Designing a minibinder against TonB

The binder covered an exposed strand edge of Protein TonB from Hyphomonadaceae, together with a neighbouring hydrophobic patch and the loops beside it. All structures and binding outcomes here were computed predictions, with no affinity measurements behind them.

Target sequence: MKLKFALSAAALSVASVFGGAAPALAEAKVVKQVAPEYPRGAERRELEGSVSLSFDVNDAGKVENVAVTDASIPGVFDAAAIKALSQWKFESGSPDAGINVTINFQL

Starting binder, of 80 residues: ESEIFILKKIESAEEIIKKILEFLDKYSDDSLVMILFQDKSGDFTIYQAKKKIFRKIIDTIKKFIEEEGDIESVYILKIN

A model of the two together, with the target as the first chain:
């Protein structure tokens, strides 16, 4: 018997449903925000700038894989931005990946 | 002491700016404030400055809100 087994390929899409709360209905909501510390050297020199980063949120609502993707002054605000974002918390149960953030540091 | 103000969705740029200014009026000019804008994709744009600096950049922020068009949430924190 032939095509009946080929049609059970439709069952493949079912397997991806339970593990992935993929529906947009599971939007991540930030629960704890930590502000970056203005770097002391940058503050003394009155430097202003922006840092763009990406990160993921896991099922527990923790921030992972923080990476700098752009910076107006490389190396000046990067560490402060990374440190702050790593302490953010989101509601659990709403994992997301590739969230982009741009932080503008102004004096 | 940290305070959080959350503004959800669909208001005009003028309404968002008005609420930001109302929030800022509670604090001294030297208070450090962080404002986070989250769009529908979950992406954030953040402005961190002393309150008095926000007065200088309010038009820049308004233009940002107008051009993004899909701001879903605004979080405003006083940072000490």
């Amino acid at each position: 018997m032939k095509l009946k087994f080929a049609l059970s390929a439709a069952a493949l899409s079912v397997a991806s449903v339970f593990g992935g709360a993929a529906p947009a209905l599971a939007e991540a909501k930030v629960v704890k925000q930590v502000a970056p510390e203005y770097p002391r050297g940058a503050e003394r020199r009155e430097l202003e700038g922006s840092v763009s980063l990406s990160f993921d949120v896991n099922d527990a609502g923790k921030v992972e894989n923080v990476a700098v993707t752009d910076a107006s002054i490389p190396g000046v605000f990067d560490a402060a931005a990374i440190k702050a974002l790593s302490q953010w918390k989101f509601e659990s149960g709403s994992p997301d990946a590739g969230i982009n953030v741009t932080i503008n540091f102004q004096l | 002491e940290s305070e959080i103000f959350i503004l959800k969705k669909i208001e005009s740029a003028e309404e968002i700016i008005k609420k930001i200014l109302e929030f800022l009026d509670k604090y001294s000019d030297d208070s450090l404030v962080m404002i986070l804008f989250q769009d529908k994709s979950g992406d954030f744009t953040i402005y961190q400055a002393k309150k008095k600096i926000f007065r200088k950049i309010i038009d820049t922020i308004k233009k940002f809100i107008e051009e993004e068009g899909d701001i879903e949430s605004v979080y405003i924190l006083k940072i000490n």

The binder's second strand paired with the target's backbone from Asn100 to Gln106. Each variant carried several binder changes and was compared with the parent, the best design up to that point.

1. F44S/L77Y changed second-strand Phe44, which rested on the target's Val30, Trp88, Phe90, Ile99 and Val101, and third-strand Leu77, which touched target Gln33. Against the parent, it was predicted to be a far poorer binder. No reliable pose emerged. Serine probably left the hydrophobic patch unfilled, though Tyr77 may have contributed.

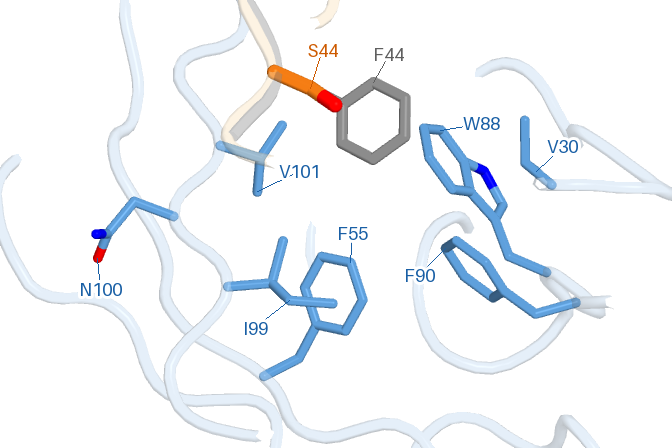
F44S laid onto the parent's pose, with the old side chain gray, the new one orange and target residues, including Trp88 and Phe90, blue. Each close-up shows one of several predicted models, with close polar atoms joined by dashes; the discussion ignores those that don't recur across predictions.

2. I4R/I46V changed loop residue Ile4, which grazed target Gln33, and second-strand Ile46, which lay against target Trp88, Val101 and Ile103. The pair made a better predicted binder and became the parent. Val46 kept the backbone pairing and the contact with Ile103. Arg4 leaned on target Lys29, while binder Lys8 lost its like-charge approach to that residue. These contacts did not clearly explain the gain.

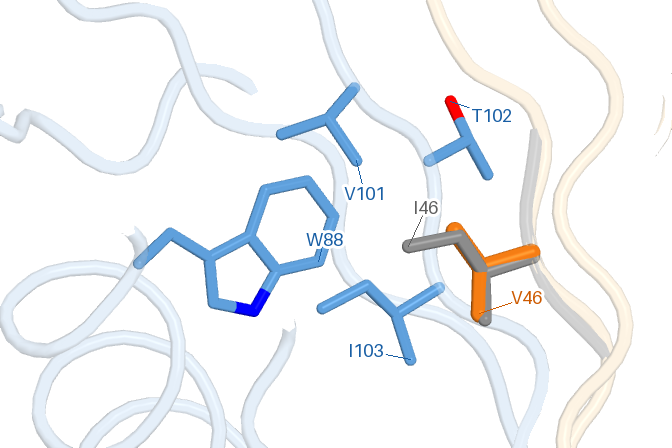
I46V beside target Trp88, Val101 and Ile103.

3. M34L/L36F/Q48F/K56R changed first-strand Met34 and Leu36, which covered target Ala35, Gln33 and Trp88, along with Gln48 and Lys56, which hydrogen-bonded to the backbone of target Pro36 and Leu107. With these in place, predicted binding fell. Arg56 gained a salt bridge to target Glu48, but the pose shifted and position 48 lost its backbone pairing with target Gln106. The two new rings may have crowded the interface.

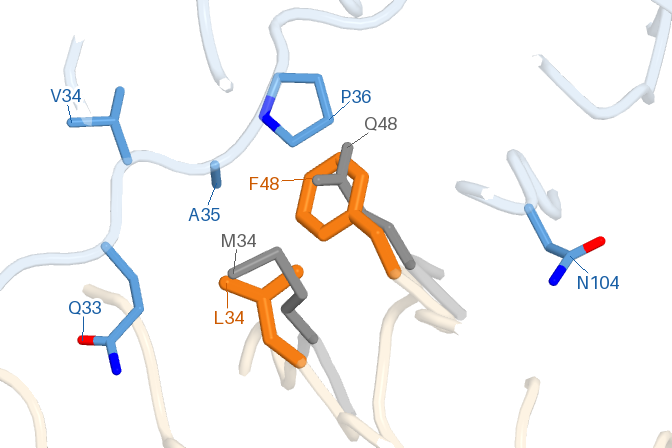
Q48F and M34L near target Ala35, Pro36 and Asn104.

4. Q38N/K40R/S41V/F44T changed Gln38, which hydrogen-bonded to target Glu27, two loop residues without steady contacts, and Phe44 on the hydrophobic patch. Binding was expected to be much weaker than the parent's. The complex could not be modelled confidently. As in the first variant, a small polar residue at 44 was the likeliest cause.

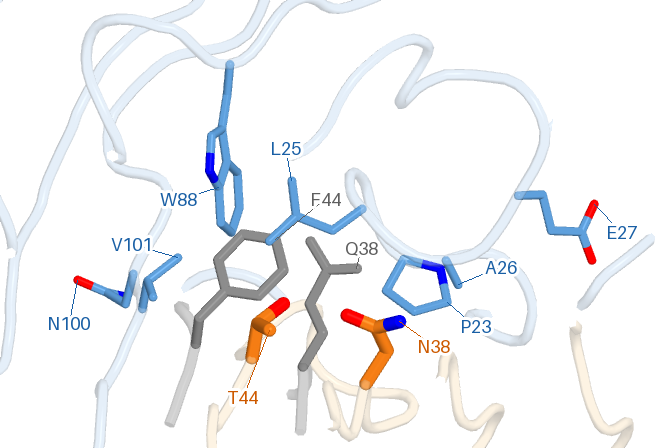
F44T and Q38N with target Glu27, Trp88 and Val101.

5. F44Q/V46F changed the binder's neighbouring contacts with the hydrophobic patch and target Ile103. The prediction was a large reduction in binding. No dependable pose was found. Glutamine would bury a polar amide, and phenylalanine might not fit at 46, so either could have been responsible.

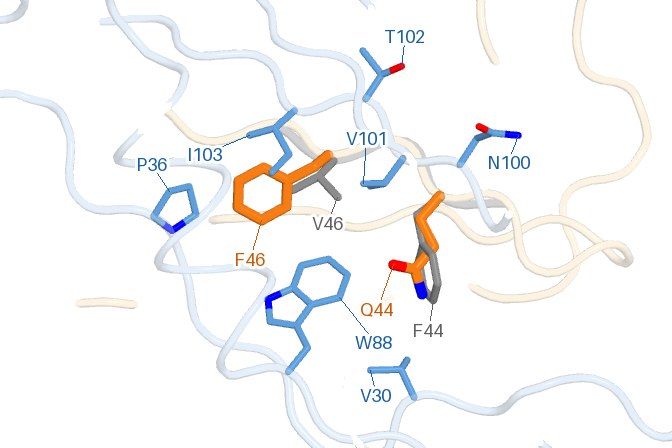
F44Q and V46F near target Trp88, Val101 and Ile103.

6. L7I/K40N/G42L/A49I changed two loop residues without steady contacts, Gly42, which brushed target Glu27 and Ile99, and Ala49, which sat on target Gln106. The set was predicted to leave a far poorer binder. Leu42 met Glu27 and Ile49 stayed on Gln106, but the pose moved. Bulk at either end of the pairing strand may have disturbed its seating.

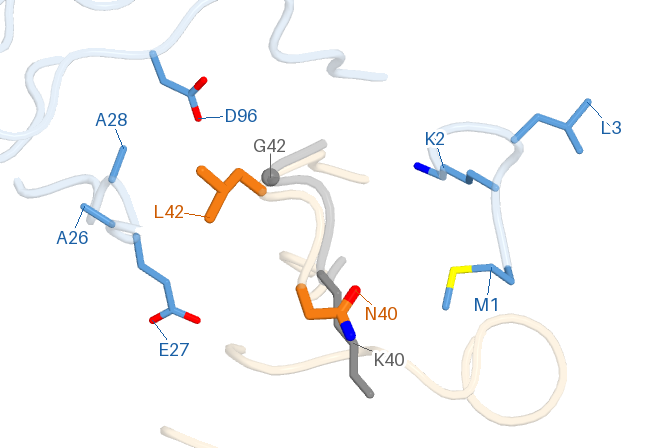
G42L and K40N near target Ala26, Glu27 and Ala28.

7. M34I/Y75T changed Met34, on target Ala35, and third-strand Tyr75, on target Val30. Relative to the parent, this made a much worse binder in the prediction. Ile34 still reached Ala35, but Thr75 only grazed target Gln33, and binder Arg4 and Leu36 lost contacts too. Uncovering Val30 plausibly loosened this flank.

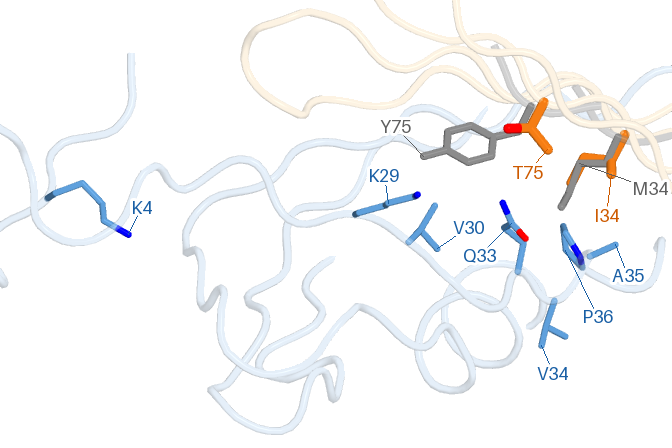
M34I and Y75T with target Val30, Gln33 and Ala35.

8. L7V/K8R/V46E/K56R changed two loop residues lacking steady contacts, Val46 on target Ile103, and helical Lys56, which bonded to the backbone of target Leu107. Predicted binding dropped sharply. The model found no convincing pose. The chief suspect was Glu46, since burying a charge among hydrophobic side chains is costly.

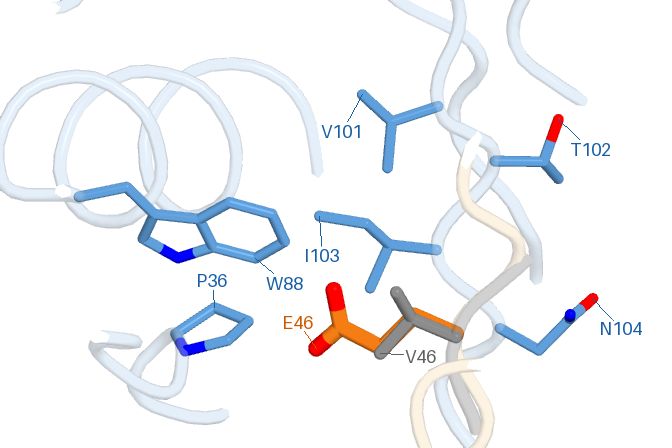
V46E laid onto the parent's pose, near target Trp88, Val101 and Ile103.

9. R4K/L7I/S41N/Y47W changed Arg4, against target Lys29, two loop residues making no steady contact, and second-strand Tyr47, on target Asn104. Binding was expected to be on par with the parent's, and the parent was kept. Trp47 still covered Asn104, Lys4 skimmed target Val30 and Val31, and binder Asp43 lost a hydrogen bond to target Asn100. Another aromatic ring apparently served at 47.

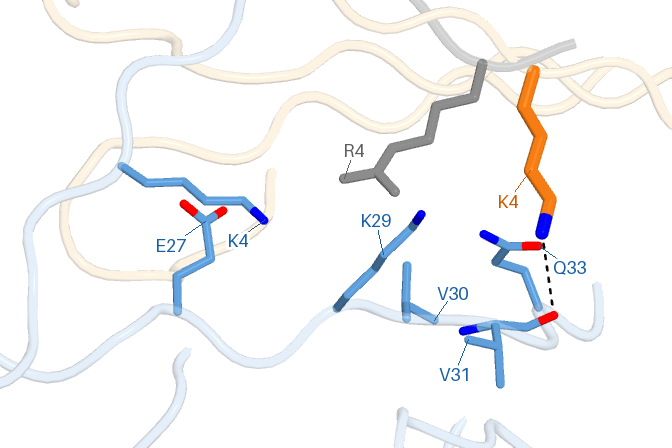
R4K near target Lys29, Val30 and Val31.

10. L7R/F44W/V46I/I57L changed non-contacting Leu7, Phe44 on the patch, Val46 on target Ile103, and helical Ile57, which grazed target Gln106. The computed verdict was reduced binding. Ile46 regained target Trp88 and Val101, and Leu57 settled on Gln106, but the pose shifted and Trp44 missed target Phe55, Phe90 and Ile99. Tryptophan may have been too large to sit as phenylalanine did.

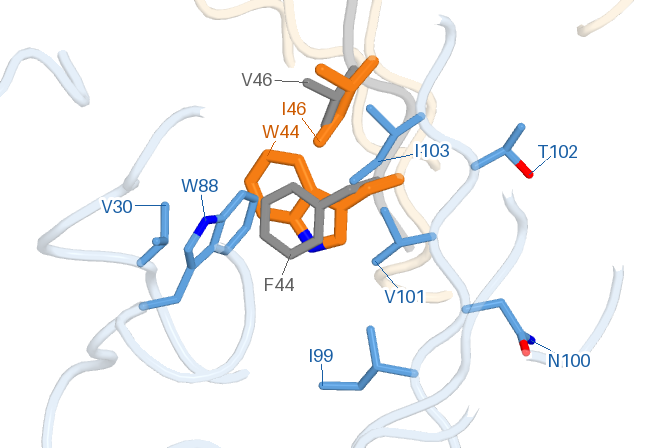
F44W and V46I with target Val30, Trp88, Val101 and Ile103.

11. L36V/Y47Q changed Leu36, on target Gln33 and Trp88, and Tyr47, on target Asn104. It was predicted to be a poorer binder than the parent. In a shifted pose, Val36 barely reached its partners and Gln47 left Asn104 to hydrogen-bond with target Gln106. New bonds from binder Arg4 to the target's backbone apparently did not repay the lost packing.

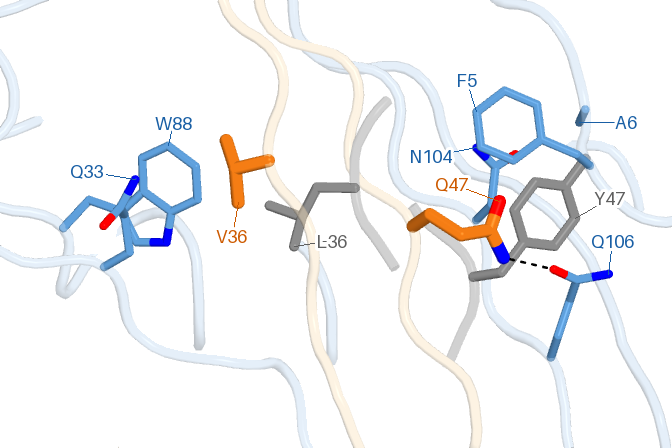
L36V and Y47Q near target Gln33, Trp88, Asn104 and Gln106.

12. L36Y/D43T/V46Y/E72D changed Leu36 and Val46, on target Trp88 and Ile103, Asp43, which hydrogen-bonded to target Asn100, and third-strand Glu72, near the like-charged target Glu27. This made a far weaker predicted binder. No trustworthy pose resulted. Two tyrosines may have overfilled the interface, although the loss of Asp43 could also have mattered.

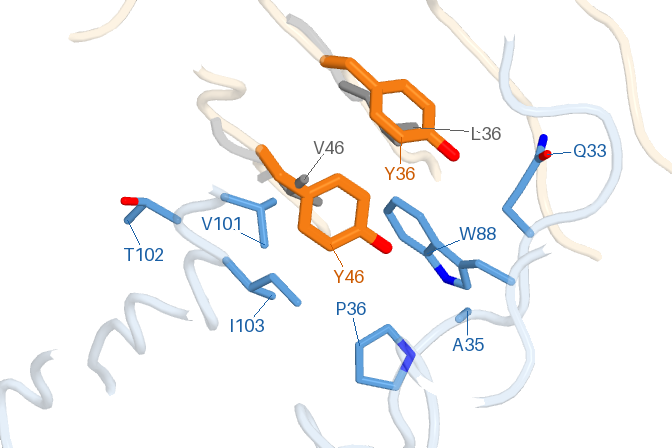
V46Y and L36Y with target Gln33, Trp88 and Ile103.

13. M34E/I53L/K56L/E72D changed Met34 on target Ala35, helical Ile53 and Lys56 at the target's C-terminus, and Glu72 near target Glu27. With these changes, modelled binding fell steeply. Glu34 hydrogen-bonded to target Gln33 and Leu53 kept its packing, but Leu56 lost the bond to target Leu107, and binder Gln48 unpaired from target Gln106. Fraying at this end, or a charge against Ala35, could explain the drop.

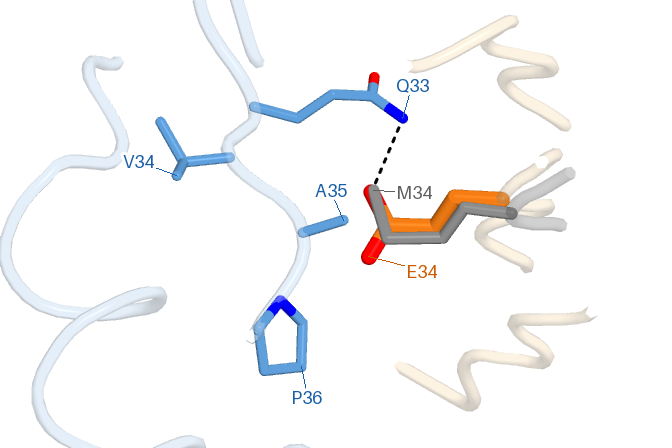
M34E beside target Gln33 and Ala35.

14. V33I/Q48L/I53T/S73K changed non-contacting Val33, Gln48, which bonded to and rested on target Pro36, Ile53, on target Gln106 and Leu107, and third-strand Ser73, which grazed target Glu27. Binding was expected to be stronger, and this variant became the parent. Leu48 packed on target Pro36 and Phe105 with its backbone pairing intact. Thr53 added a hydrogen bond to the backbone of Leu107, Lys73 formed a salt bridge with Glu27, and Ile33 made no steady contact. Any of the three new interactions could have helped.

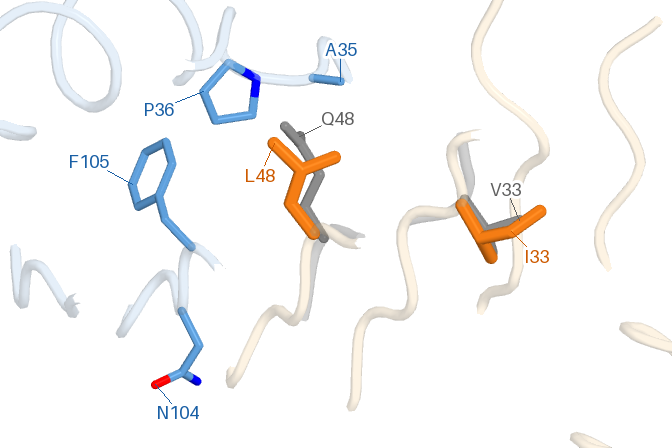
Q48L and V33I with target Pro36, Asn104 and Phe105.

15. R4Q/Q38E/D43F/E72G changed Arg4 and Gln38, which now only brushed the target, Asp43, bonded to target Asn100, and Glu72, near target Glu27. The prediction was a reduction in binding. Gly72 removed the like-charge pairing, but Phe43 lay on target Lys4 and Asn100 without aspartate's hydrogen bonds. Losing those bonds was a plausible cost.

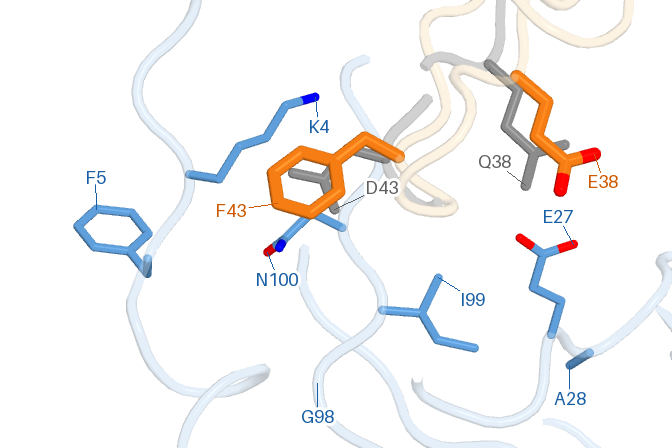
D43F and Q38E near target Lys4, Ala28 and Asn100.

16. L36V/F44L shrank Leu36, on target Gln33 and Trp88, and Phe44, on the hydrophobic patch. Predicted binding was essentially unchanged, and the parent stayed. Val36 held Trp88, Leu44 touched target Phe55 and Val101, and binder Tyr75 gained a bond to the backbone of target Val30. Position 44 therefore seemed to need hydrophobic bulk more than a ring.

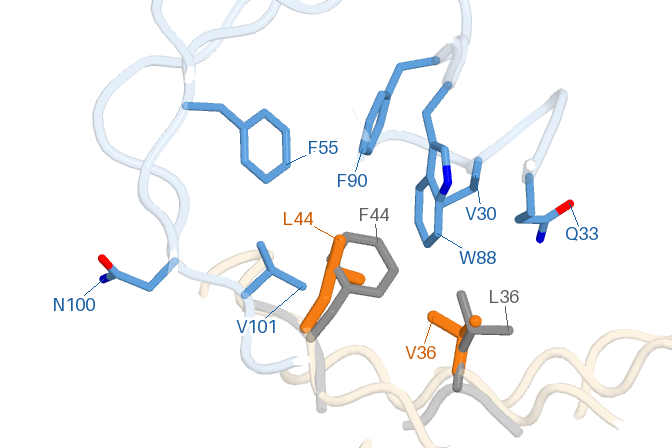
F44L and L36V with target Phe55, Trp88 and Val101.

17. M34Q/E72Q changed Met34, on target Ala35, and Glu72, near target Glu27. The pair made a poorer binder in the model. Gln34 kept Ala35 and hydrogen-bonded to target Gln33, while Gln72 removed the like-charge approach. Both looked favorable, so the contacts did not explain the loss.

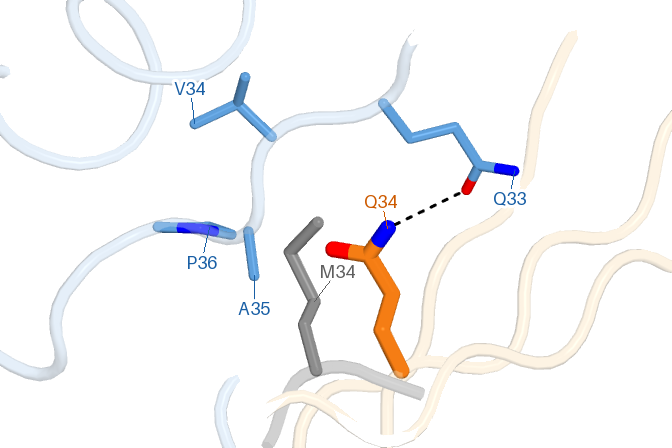
M34Q beside target Gln33 and Ala35.

18. F44L/Y47Q changed Phe44 on the patch and Tyr47 on target Asn104. With both in place, predicted binding declined. Leu44 touched target Trp88 and Val101, Gln47 stayed on Asn104, and binder Thr53 lost its packing on target Gln106. Since L36V/F44L had been neutral and both variants containing Y47Q fared worse, losing the ring at 47 was the likelier cause.

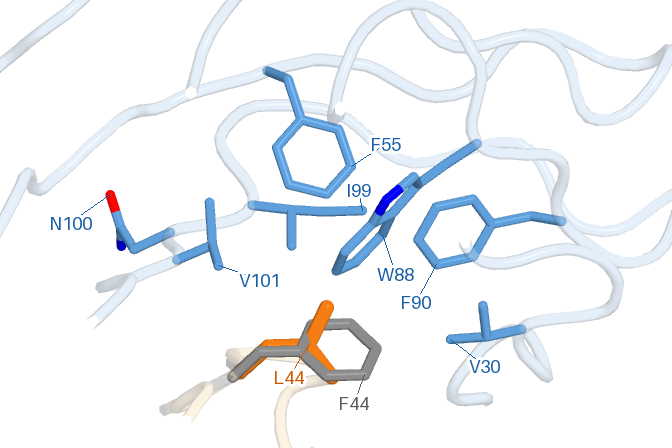
F44L near target Trp88, Phe90 and Val101.

The best design came from variant 14 and carried I4R/V33I/I46V/Q48L/I53T/S73K. It was predicted to bind far better than the starting design, with a confidently modelled interface.

Final binder: ESERFILKKIESAEEIIKKILEFLDKYSDDSLIMILFQDKSGDFTVYLAKKKTFRKIIDTIKKFIEEEGDIEKVYILKIN

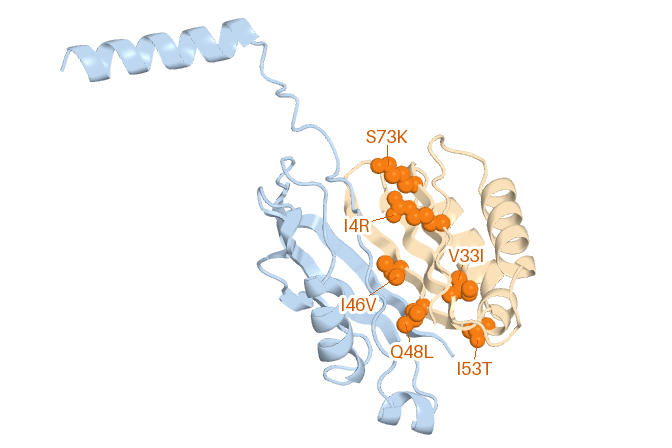
The final complex, with the target pale blue, the binder pale orange and side chains that differ from the start as orange spheres.

The predictions favored a binder strand paired with the target from Asn100 to Gln106, with hydrophobic side chains along one face. These were phenylalanine, or possibly leucine, at 44 on the Trp88 patch, compact valine at 46 on Ile103, and leucine at 48 on Pro36 and Phe105. On the other face, they favored Asp43 bonding to target Asn100 and an aromatic residue at 47 over target Asn104.

Around that strand, the best design placed Met34 on target Ala35, Leu36 on target Trp88 and Tyr75 on target Val30, with Thr53 bonding to target Leu107 and Lys73 pairing with target Glu27. Every variant that replaced Met34 fared worse, and removing the charge of binder Glu72 brought no evident benefit.

The predictions argued most strongly against polar residues at 44 and charged or aromatic residues at 46, and more tentatively against bulk at 42 and 49. Because no change was tested alone, these preferences remain inferences from combinations.